A lysine bordered by hydrophobic side chains marked the largely helical site on isopentenyl-diphosphate delta-isomerase from Eubacteriales against which a nanobody (VHH) was designed. Every structure and binding effect described here was computed rather than measured.

The target sequence was: MEDKLVVVDLLDRKIGEGYKKSVHENRVLHRAFSVFIVHGDKMLLQQRAYSKYHSGGLWANACCSHPRVGEKLSDAVNRRLFEELGISLKTEEIFQFVYYQEYDKVSEFEYDHVFLGEYCGDIKINRNEIEKIQWVDMEQLMNDILSMPNKYCSWFLVAFPMVLKYLLK

The starting nanobody was: EVQLVESGGGLVQPGGSLTLSCAASGFTFIIDIAAWYRQAPGKKRELVAYINDLGRAKYMKSVKGRFTISRDNAKNSVYLQMNSLRAEDTAVYYCAAFFSVFLRWYWGQGTLVTVSS

Predicted complex (target, then binder):
């Protein structure tokens, strides 16, 4: 069953709807979100399942996905946190950015809403979507991104510094 | 294009002080996060300190209490005050700045600090 995504303009206003495959094949700007989860000096990272359309096996923030048409963004965040990680937590939207990247067979063109949450409990990953998770010291992550950027998803490399900026407040 | 220009490196005796400066030129955009890294001979480049646009800073254990990172947004500059220098602080020091308007990091060329008798 194929979800419909929210097609947006550069001001994040809904201007249409599209099926996931069509949106990614036609470079259509659509609404998305990214969730970052922290505890103390550590950030939760996921390694994407190798079966993913793109960036399989690469490391990124805790959760990335799309709201469905008619779904409040906060509800979409909670739904995907549960589906991917088996967790529920309160999150705060901390910034937004437009993200564009071409991959072999598809592209991503997203108005990405970034959310931050604190969590330290049990996590049960969805093995269809996630290969594994790891809590990583943010200082070590800053060094690792410098020396091994190809381990990480491209949106993560862009969003991570802005999350750091917010965390230092 | 934005360029970061570092200065203030040199030779100093143990226990001495130096101030490193890093000036961003080309445009007057706000640096969203800035950092100092250093690379000692034969070692990997490592984080020293970083600072956000509000002046909130964090330091690695090896330098906390001795080094202070600061910034002057009007001059688009970042500084590293290094006090109580030790031989172990000998390294090439690099300034890094992330600008959200470009969604990327920019790096300086590095400035050498040598702590030796």
């Amino acid at each position: 069953m194929e979800d419909k995504l929210v097609v947006v303009d550069l001001l994040d206003r809904k201007i249409g709807e599209g099926y996931k495959k069509s949106v990614h094949e036609n470079r259509v700007l659509h609404r998305a979100f990214s969730v970052f989860i922290v505890h103390g000096d550590k950030m939760l990272l996921q390694q994407r399942a190798y079966s993913k359309y793109h960036s399989g096996g690469l490391w990124a923030n805790a959760c990335c996905s799309h709201p469905r048409v008619g779904e409040k963004l906060s509800d979409a965040v909670n739904r995907r946190l549960f589906e991917e990680l088996g967790i529920s937590l309160k999150t705060e939207e901390i910034f937004q950015f437009v993200y564009y990247q071409e991959y072999d067979k598809v592209s991503e063109f997203e108005y990405d809403h970034v959310f931050l949450g604190e969590y330290c409990g049990d996590i049960k990953i969805n093995r269809n979507e996630i290969e594994k998770i790891q809590w990583v010291d943010m200082e070590q992550l800053m060094n690792d991104i410098l020396s091994m950027p190809n381990k990480y998803c491209s949106w993560f490399l862009v969003a991570f510094p802005m999350v750091l900026k917010y965390l230092l407040k | 294009e934005v360029q970061l220009v570092e200065s203030g490196g040199g030779l100093v005796q143990p226990g001495g002080s130096l101030t490193l400066s890093c000036a961003a030129s080309g445009f007057t955009f706000i640096i969203d996060i800035a950092a100092w890294y250093r690379q000692a001979p034969g070692k990997k480049r490592e984080l020293v300190a970083y600072i956000n646009d509000l002046g909130r800073a964090k330091y690695m254990k090896s330098v906390k209490g001795r080094f202070t990172i600061s910034r002057d947004n009007a001059k688009n500059s970042v500084y590293l005050q290094m006090n109580s220098l030790r031989a172990e602080d000998t390294a090439v020091y690099y300034c890094a700045a992330f600008f959200s308007v470009f969604l990327r990091w920019y790096w300086g060329q590095g400035t050498l600090v040598t702590v030796s008798s």

Residues were numbered sequentially along each chain, not by an antibody scheme. In the starting model that lysine, target K165, formed salt bridges with binder D32 and D53, and its backbone hydrogen-bonded to binder N52. Binder I33, Y50, F98 and W105 covered the neighbouring target residues M142, P161, M162, L164 and L168, while the nanobody framework met target E139, N143 and L146. All mutations were in the binder, and each variant was built on and compared with the best design so far.

S100→A changed a CDR3 serine that rested against target M162. The mutation was predicted to be harmless but offered no gain, and it was not kept. Alanine made the same contact, suggesting that the hydroxyl contributed little in the starting design.

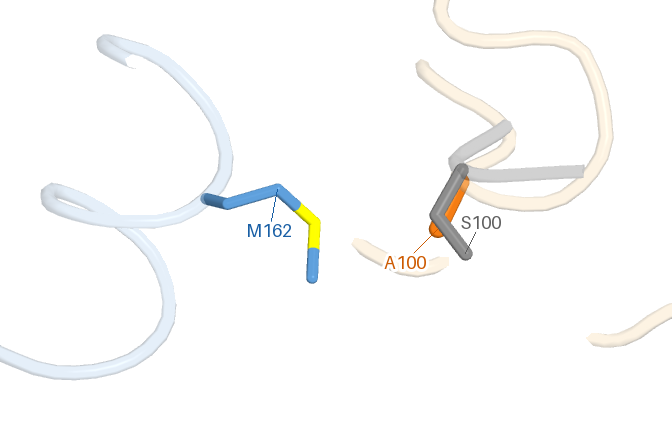
S100→A is shown beside target M162, with the old side chain in gray, the new one in orange and the target in blue. Dashes in these pictures mark polar contacts in a single prediction; some don't hold up in repeat predictions, and the text doesn't count them.

K58→Y replaced a CDR2 lysine that formed salt bridges with target D41 and E139. The predicted effect was strongly negative, and lysine stayed. The variant could not be placed reliably on the target. Uncharged tyrosine was probably a poor substitute for a positive charge facing these acidic residues.

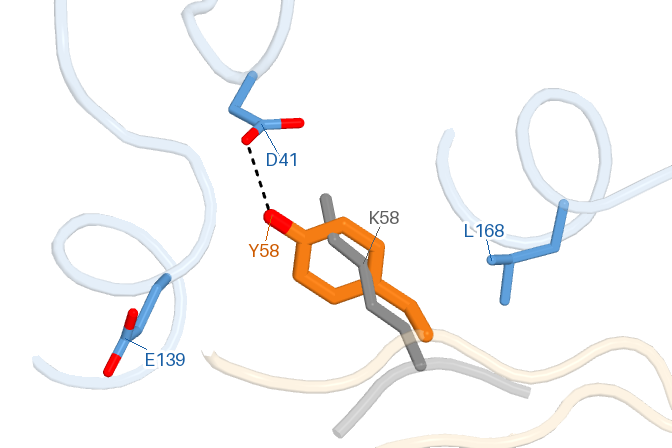
K58→Y is shown with target D41, E139 and L168.

F98→M altered a CDR3 ring lying against target P161 and M162. This variant was predicted to bind much more weakly and was dropped. No dependable complex emerged, but a flexible methionine may have covered the proline and its neighbour less well than a broad, rigid ring.

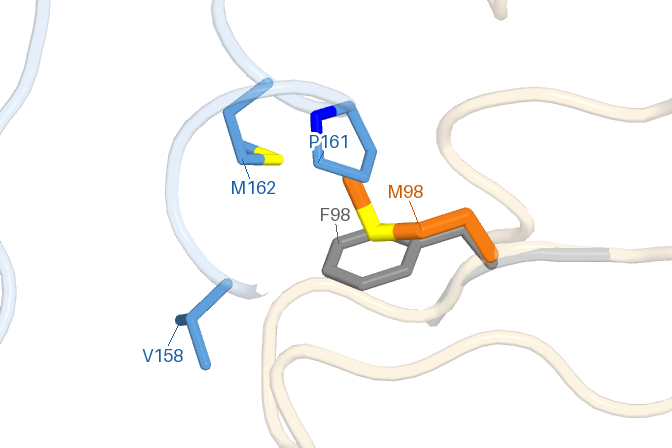
F98→M is overlaid on the earlier design's pose, near target V158, P161 and M162.

I51→L reshaped a CDR2 residue that only grazed target L168. It was expected neither to help nor to hurt, and was not carried forward. Leucine remained just as peripheral. Elsewhere, binder I33 reached target K165 and binder K58 reached target L168, while binder R45 left target L146, shifts that apparently mattered little on balance.

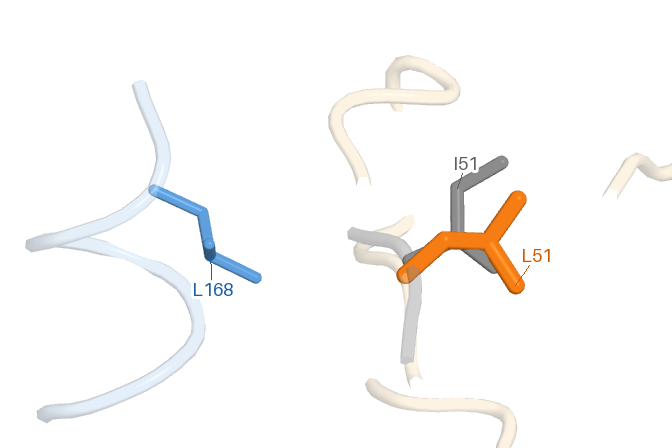
I51→L is shown next to target L168.

F99→L and F102→Y together changed CDR3 residues that had no persistent contact with the target. The pair was predicted to be helpful, and the variant became the best design so far. Neither new residue engaged the target steadily. Binder I33 gained contact with target K165, and binder K58 with target L168, but the same gains had accompanied I51→L without benefit. The contacts therefore did not explain the result. An effect on loop shape was possible, and neither mutation could be credited alone.

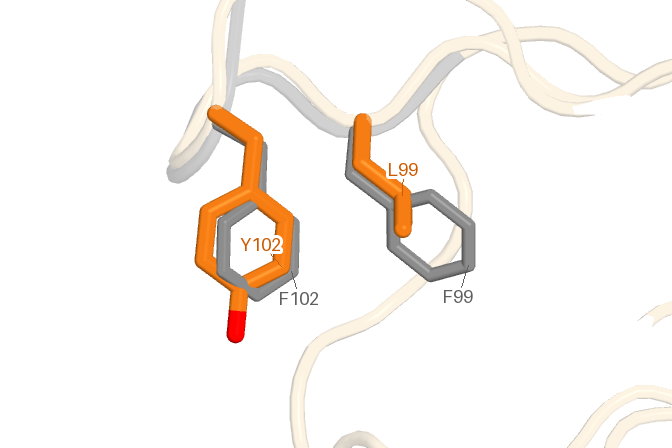
F99→L and F102→Y are shown, with no target residue near enough to draw.

R56→L exchanged a CDR2 arginine that leaned on target L168. The mutation was expected to hurt considerably and was rejected. Leucine touched target L168 and K169, while binder W105 lost contact with target M142. That loss, or a preference for a long polar side chain here, may have outweighed the added local contact.

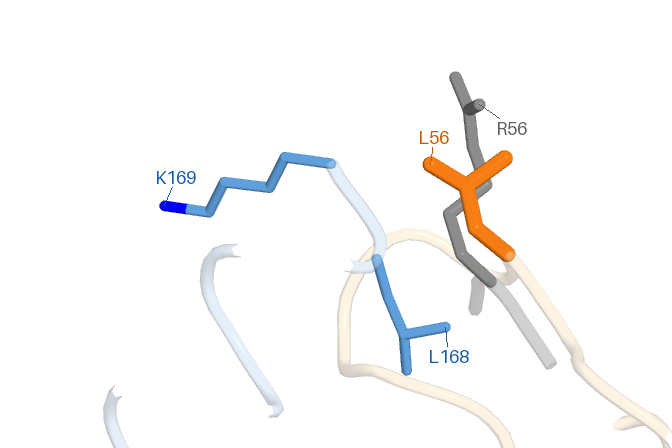
R56→L is shown with target L168 and K169.

D32→I and D53→Y replaced the CDR1 and CDR2 aspartates paired with target K165, of which D32 also touched target M162. The combination was predicted to be very harmful and was discarded. Its binding geometry was uncertain. Removing both negative charges around the lysine was a plausible cause, as was the added bulk.

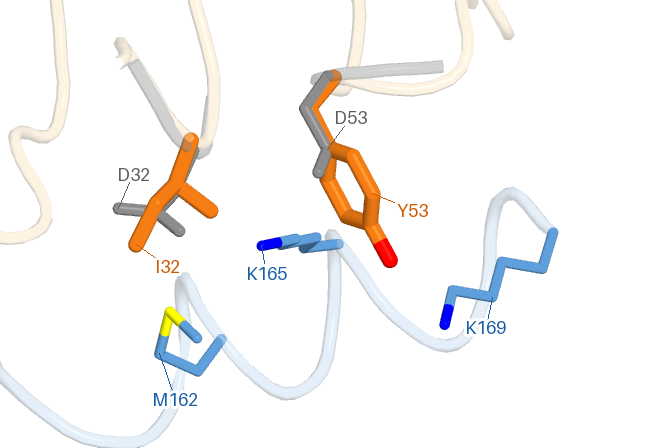
D32→I and D53→Y are superimposed on the earlier design's pose, with target M162, K165 and K169.

I33→Q was combined with W105→M. The isoleucine had contacted target L164 and K165, and the tryptophan had spanned target M142, I145 and P161. Much weaker binding was predicted, so both original residues stayed. Modelling yielded no trustworthy arrangement. A polar amide and the loss of a large ring could each have left the hydrophobic patch poorly covered, but their effects were not separated.

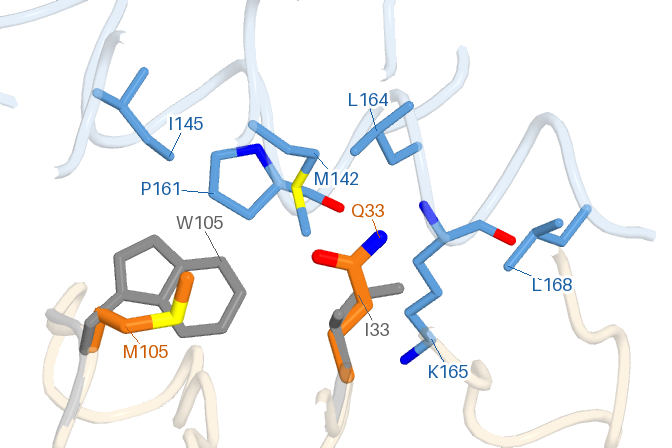
I33→Q and W105→M are overlaid on the earlier design's pose, among target M142, I145, P161, L164, K165 and L168.

D32→L and Y50→V changed the aspartate beside target M162 and K165 and a CDR2 tyrosine lying on target M142 and L168. The predicted effect was neutral, and neither mutation was adopted. Each new side chain kept its predecessor's neighbours, although the salt bridge from position 32 disappeared. Binder Y37 also lost its hydrogen bond to the target M142 backbone, and binder N52 and S100 no longer packed against target K165 and M162, respectively. The charge at position 32 thus seemed dispensable in this combination, perhaps because binder D53 remained and leucine supplied nonpolar contact.

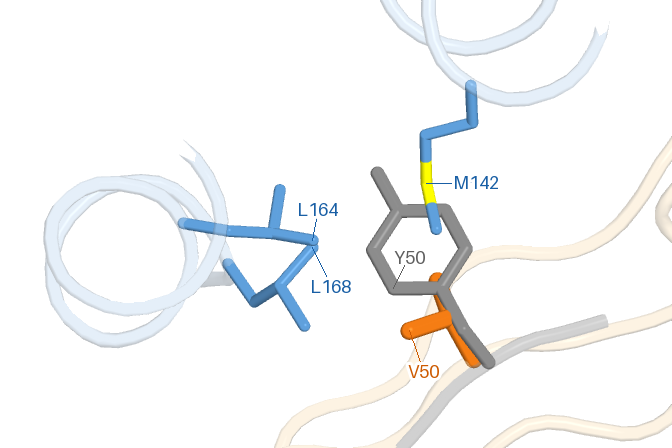
Y50→V is shown with target M142, L164 and L168.

D32→E and D53→E lengthened both acidic partners of target K165 while preserving their charge. These mutations were expected to hurt badly and were not retained. Binder E53 still formed a salt bridge, whereas E32 touched the lysine without one and lost target M162. Binder Y37 and W105 also lost their interactions with target M142. Charge alone was evidently insufficient, and the longer side chains probably fitted less well.

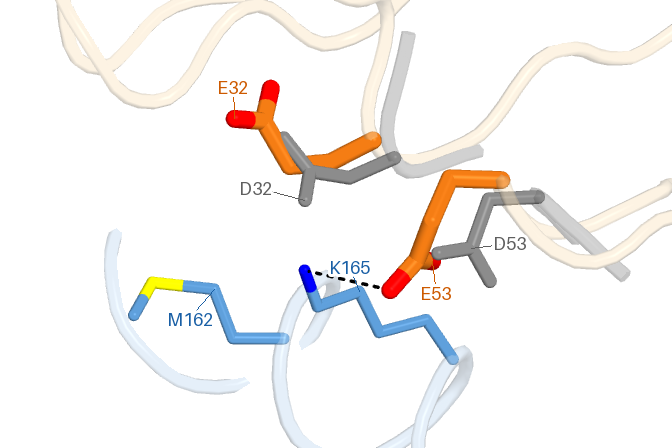
D32→E and D53→E are shown beside target M162 and K165.

A57→G removed a CDR2 methyl group at a position that merely brushed target L168. Predicted binding was essentially unchanged, and alanine stayed. Glycine made no lasting target contact, consistent with a position that contributed little to the interface.

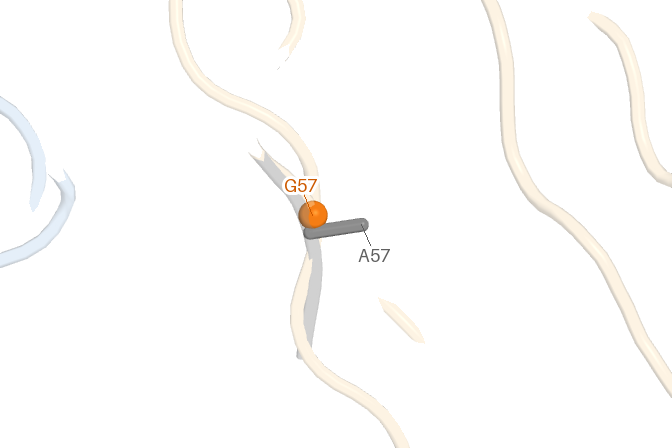
A57→G is shown, with no target residue within drawing range.

D32→S and N52→M again altered the surroundings of target K165. The aspartate had paired with its charge and touched target M162, while the asparagine had hydrogen-bonded to its backbone and touched target L168. The predicted effect was severely negative, and the variant was set aside. No reliable bound structure was obtained. A methionine side chain could not have donated that hydrogen bond, a possible cause, although the small serine may also have contributed.

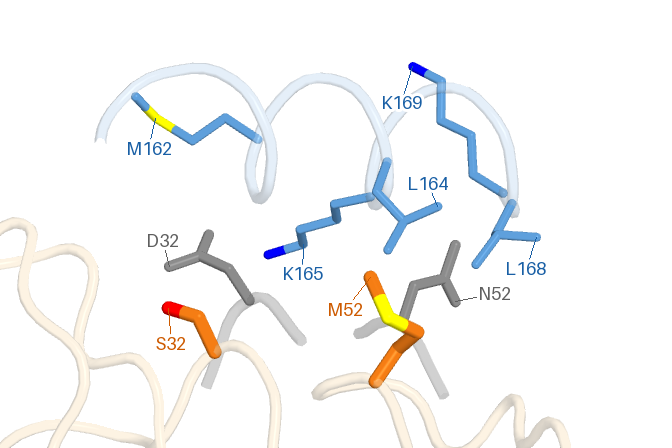
N52→M and D32→S are shown with target M162, L164, K165, L168 and K169.

S100→T added a methyl group to the serine adjoining target M162. The variant was predicted to bind far more weakly and was not kept. Threonine still touched the methionine, so the contacts offered no explanation. Its branched side chain may have crowded or strained CDR3.

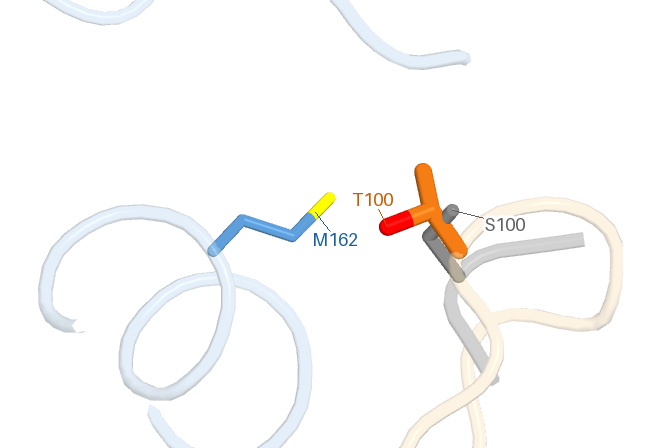
S100→T is shown next to target M162.

S100→A revisited the same serine against target M162, now in a binder carrying L99 and Y102. This time the mutation was predicted to be harmful, and serine remained. Alanine again preserved the contact. The contrast with its earlier neutral result suggested that the neighbouring mutations had made the loop more dependent on serine.

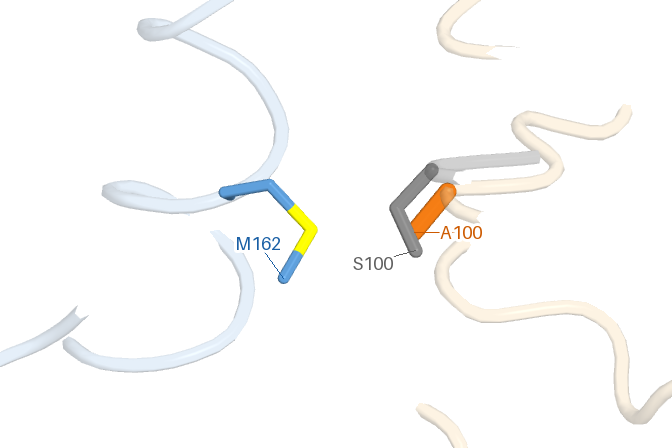
S100→A is shown with target M162.

Y50→L and F98→M replaced aromatic residues, the first resting on target M142 and L168 and the second on target V158, P161 and M162. Together they were expected to hurt greatly, and both were rejected. The variant's position on the target was unresolved. F98→M alone had behaved similarly and might have accounted for the loss, leaving the effect of Y50→L unknown.

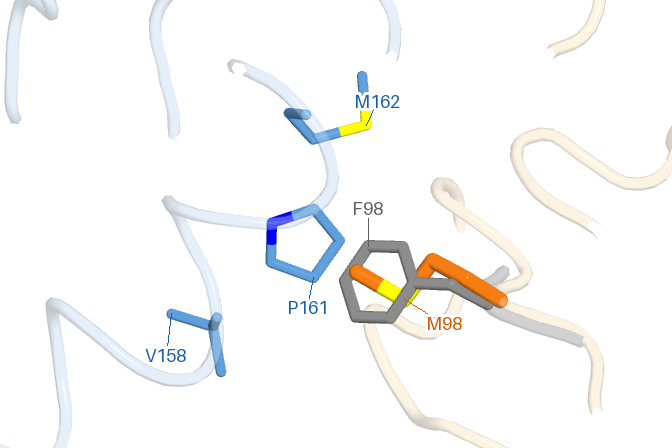
F98→M is superimposed on the earlier design's pose, beside target V158, P161 and M162.

I33→L moved the branch point of a CDR1 side chain that contacted target L164 and K165. The variant was predicted to bind more tightly and became the best design so far. Leucine kept those contacts and also reached target P161. Because the two residues were alike in size and hydrophobicity, a better match in shape was the likely reason.

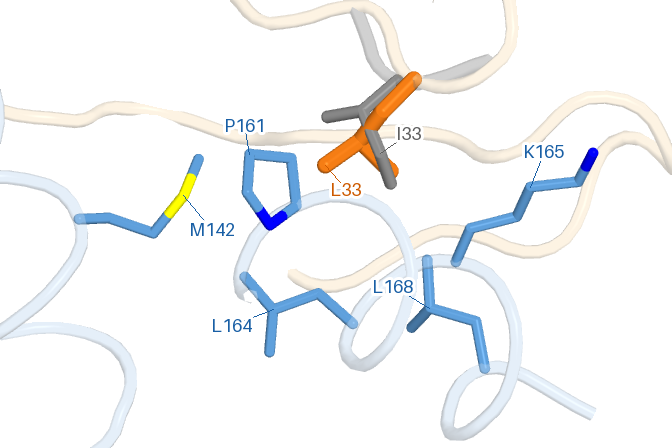
I33→L is shown among target M142, P161, L164, K165 and L168.

L103→Q substituted an amide for a CDR3 leucine that lay against target F97 and V158. The predicted effect was positive, and the mutation was kept. Glutamine gave up the contact with target F97, stayed against V158 and hydrogen-bonded to the backbone of target V98. That strand apparently offered a polar partner that a leucine side chain could not use.

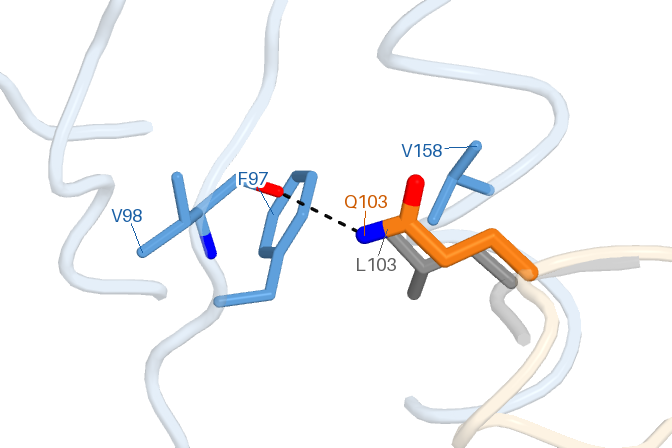
L103→Q is shown with target F97, V98 and V158.

The best design overall carried I33→L, F99→L, F102→Y and L103→Q. It was predicted to bind far more tightly than the starting nanobody, and its interface was modelled with confidence.

Its sequence was: EVQLVESGGGLVQPGGSLTLSCAASGFTFIIDLAAWYRQAPGKKRELVAYINDLGRAKYMKSVKGRFTISRDNAKNSVYLQMNSLRAEDTAVYYCAAFLSVYQRWYWGQGTLVTVSS

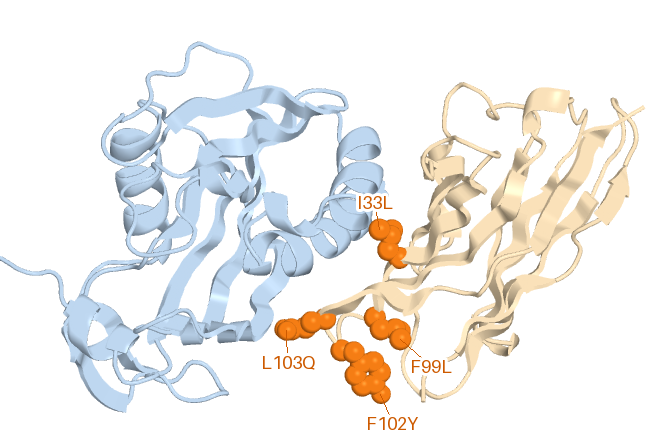
The whole final complex is shown with the target in pale blue, the binder in pale orange and the side chains that differ from the start as orange spheres.

Taken together, the predictions favored a binder that covered the target's hydrophobic helical surface and supplied well-placed polar partners around it. The nonpolar core comprised leucine at binder position 33, against target M142, P161, L164 and K165, and phenylalanine at 98, against target V158, P161 and M162. Binder Y50 and W105 extended this cover, though neither was tested alone, and valine at 50 was tolerated alongside D32→L. The unvaried framework residues Y37, L47, M60 and W107 completed the footprint.

Among polar positions, the predictions favored lysine at binder 58 facing target D41 and E139, glutamine at 103 reaching the target V98 backbone, and short side chains around target K165, namely binder D32, N52 and D53. Evidence for the last group came only from paired mutations, and the charge at 32 was not always needed. They also favored arginine at 56 and serine at 100, with L99 and Y102 apparently acting indirectly. The changes to avoid were trading the basic residues at 56 or 58 for leucine or tyrosine respectively, removing the ring at 98, adding a branch at 100, and lengthening or neutralizing both aspartates beside target K165.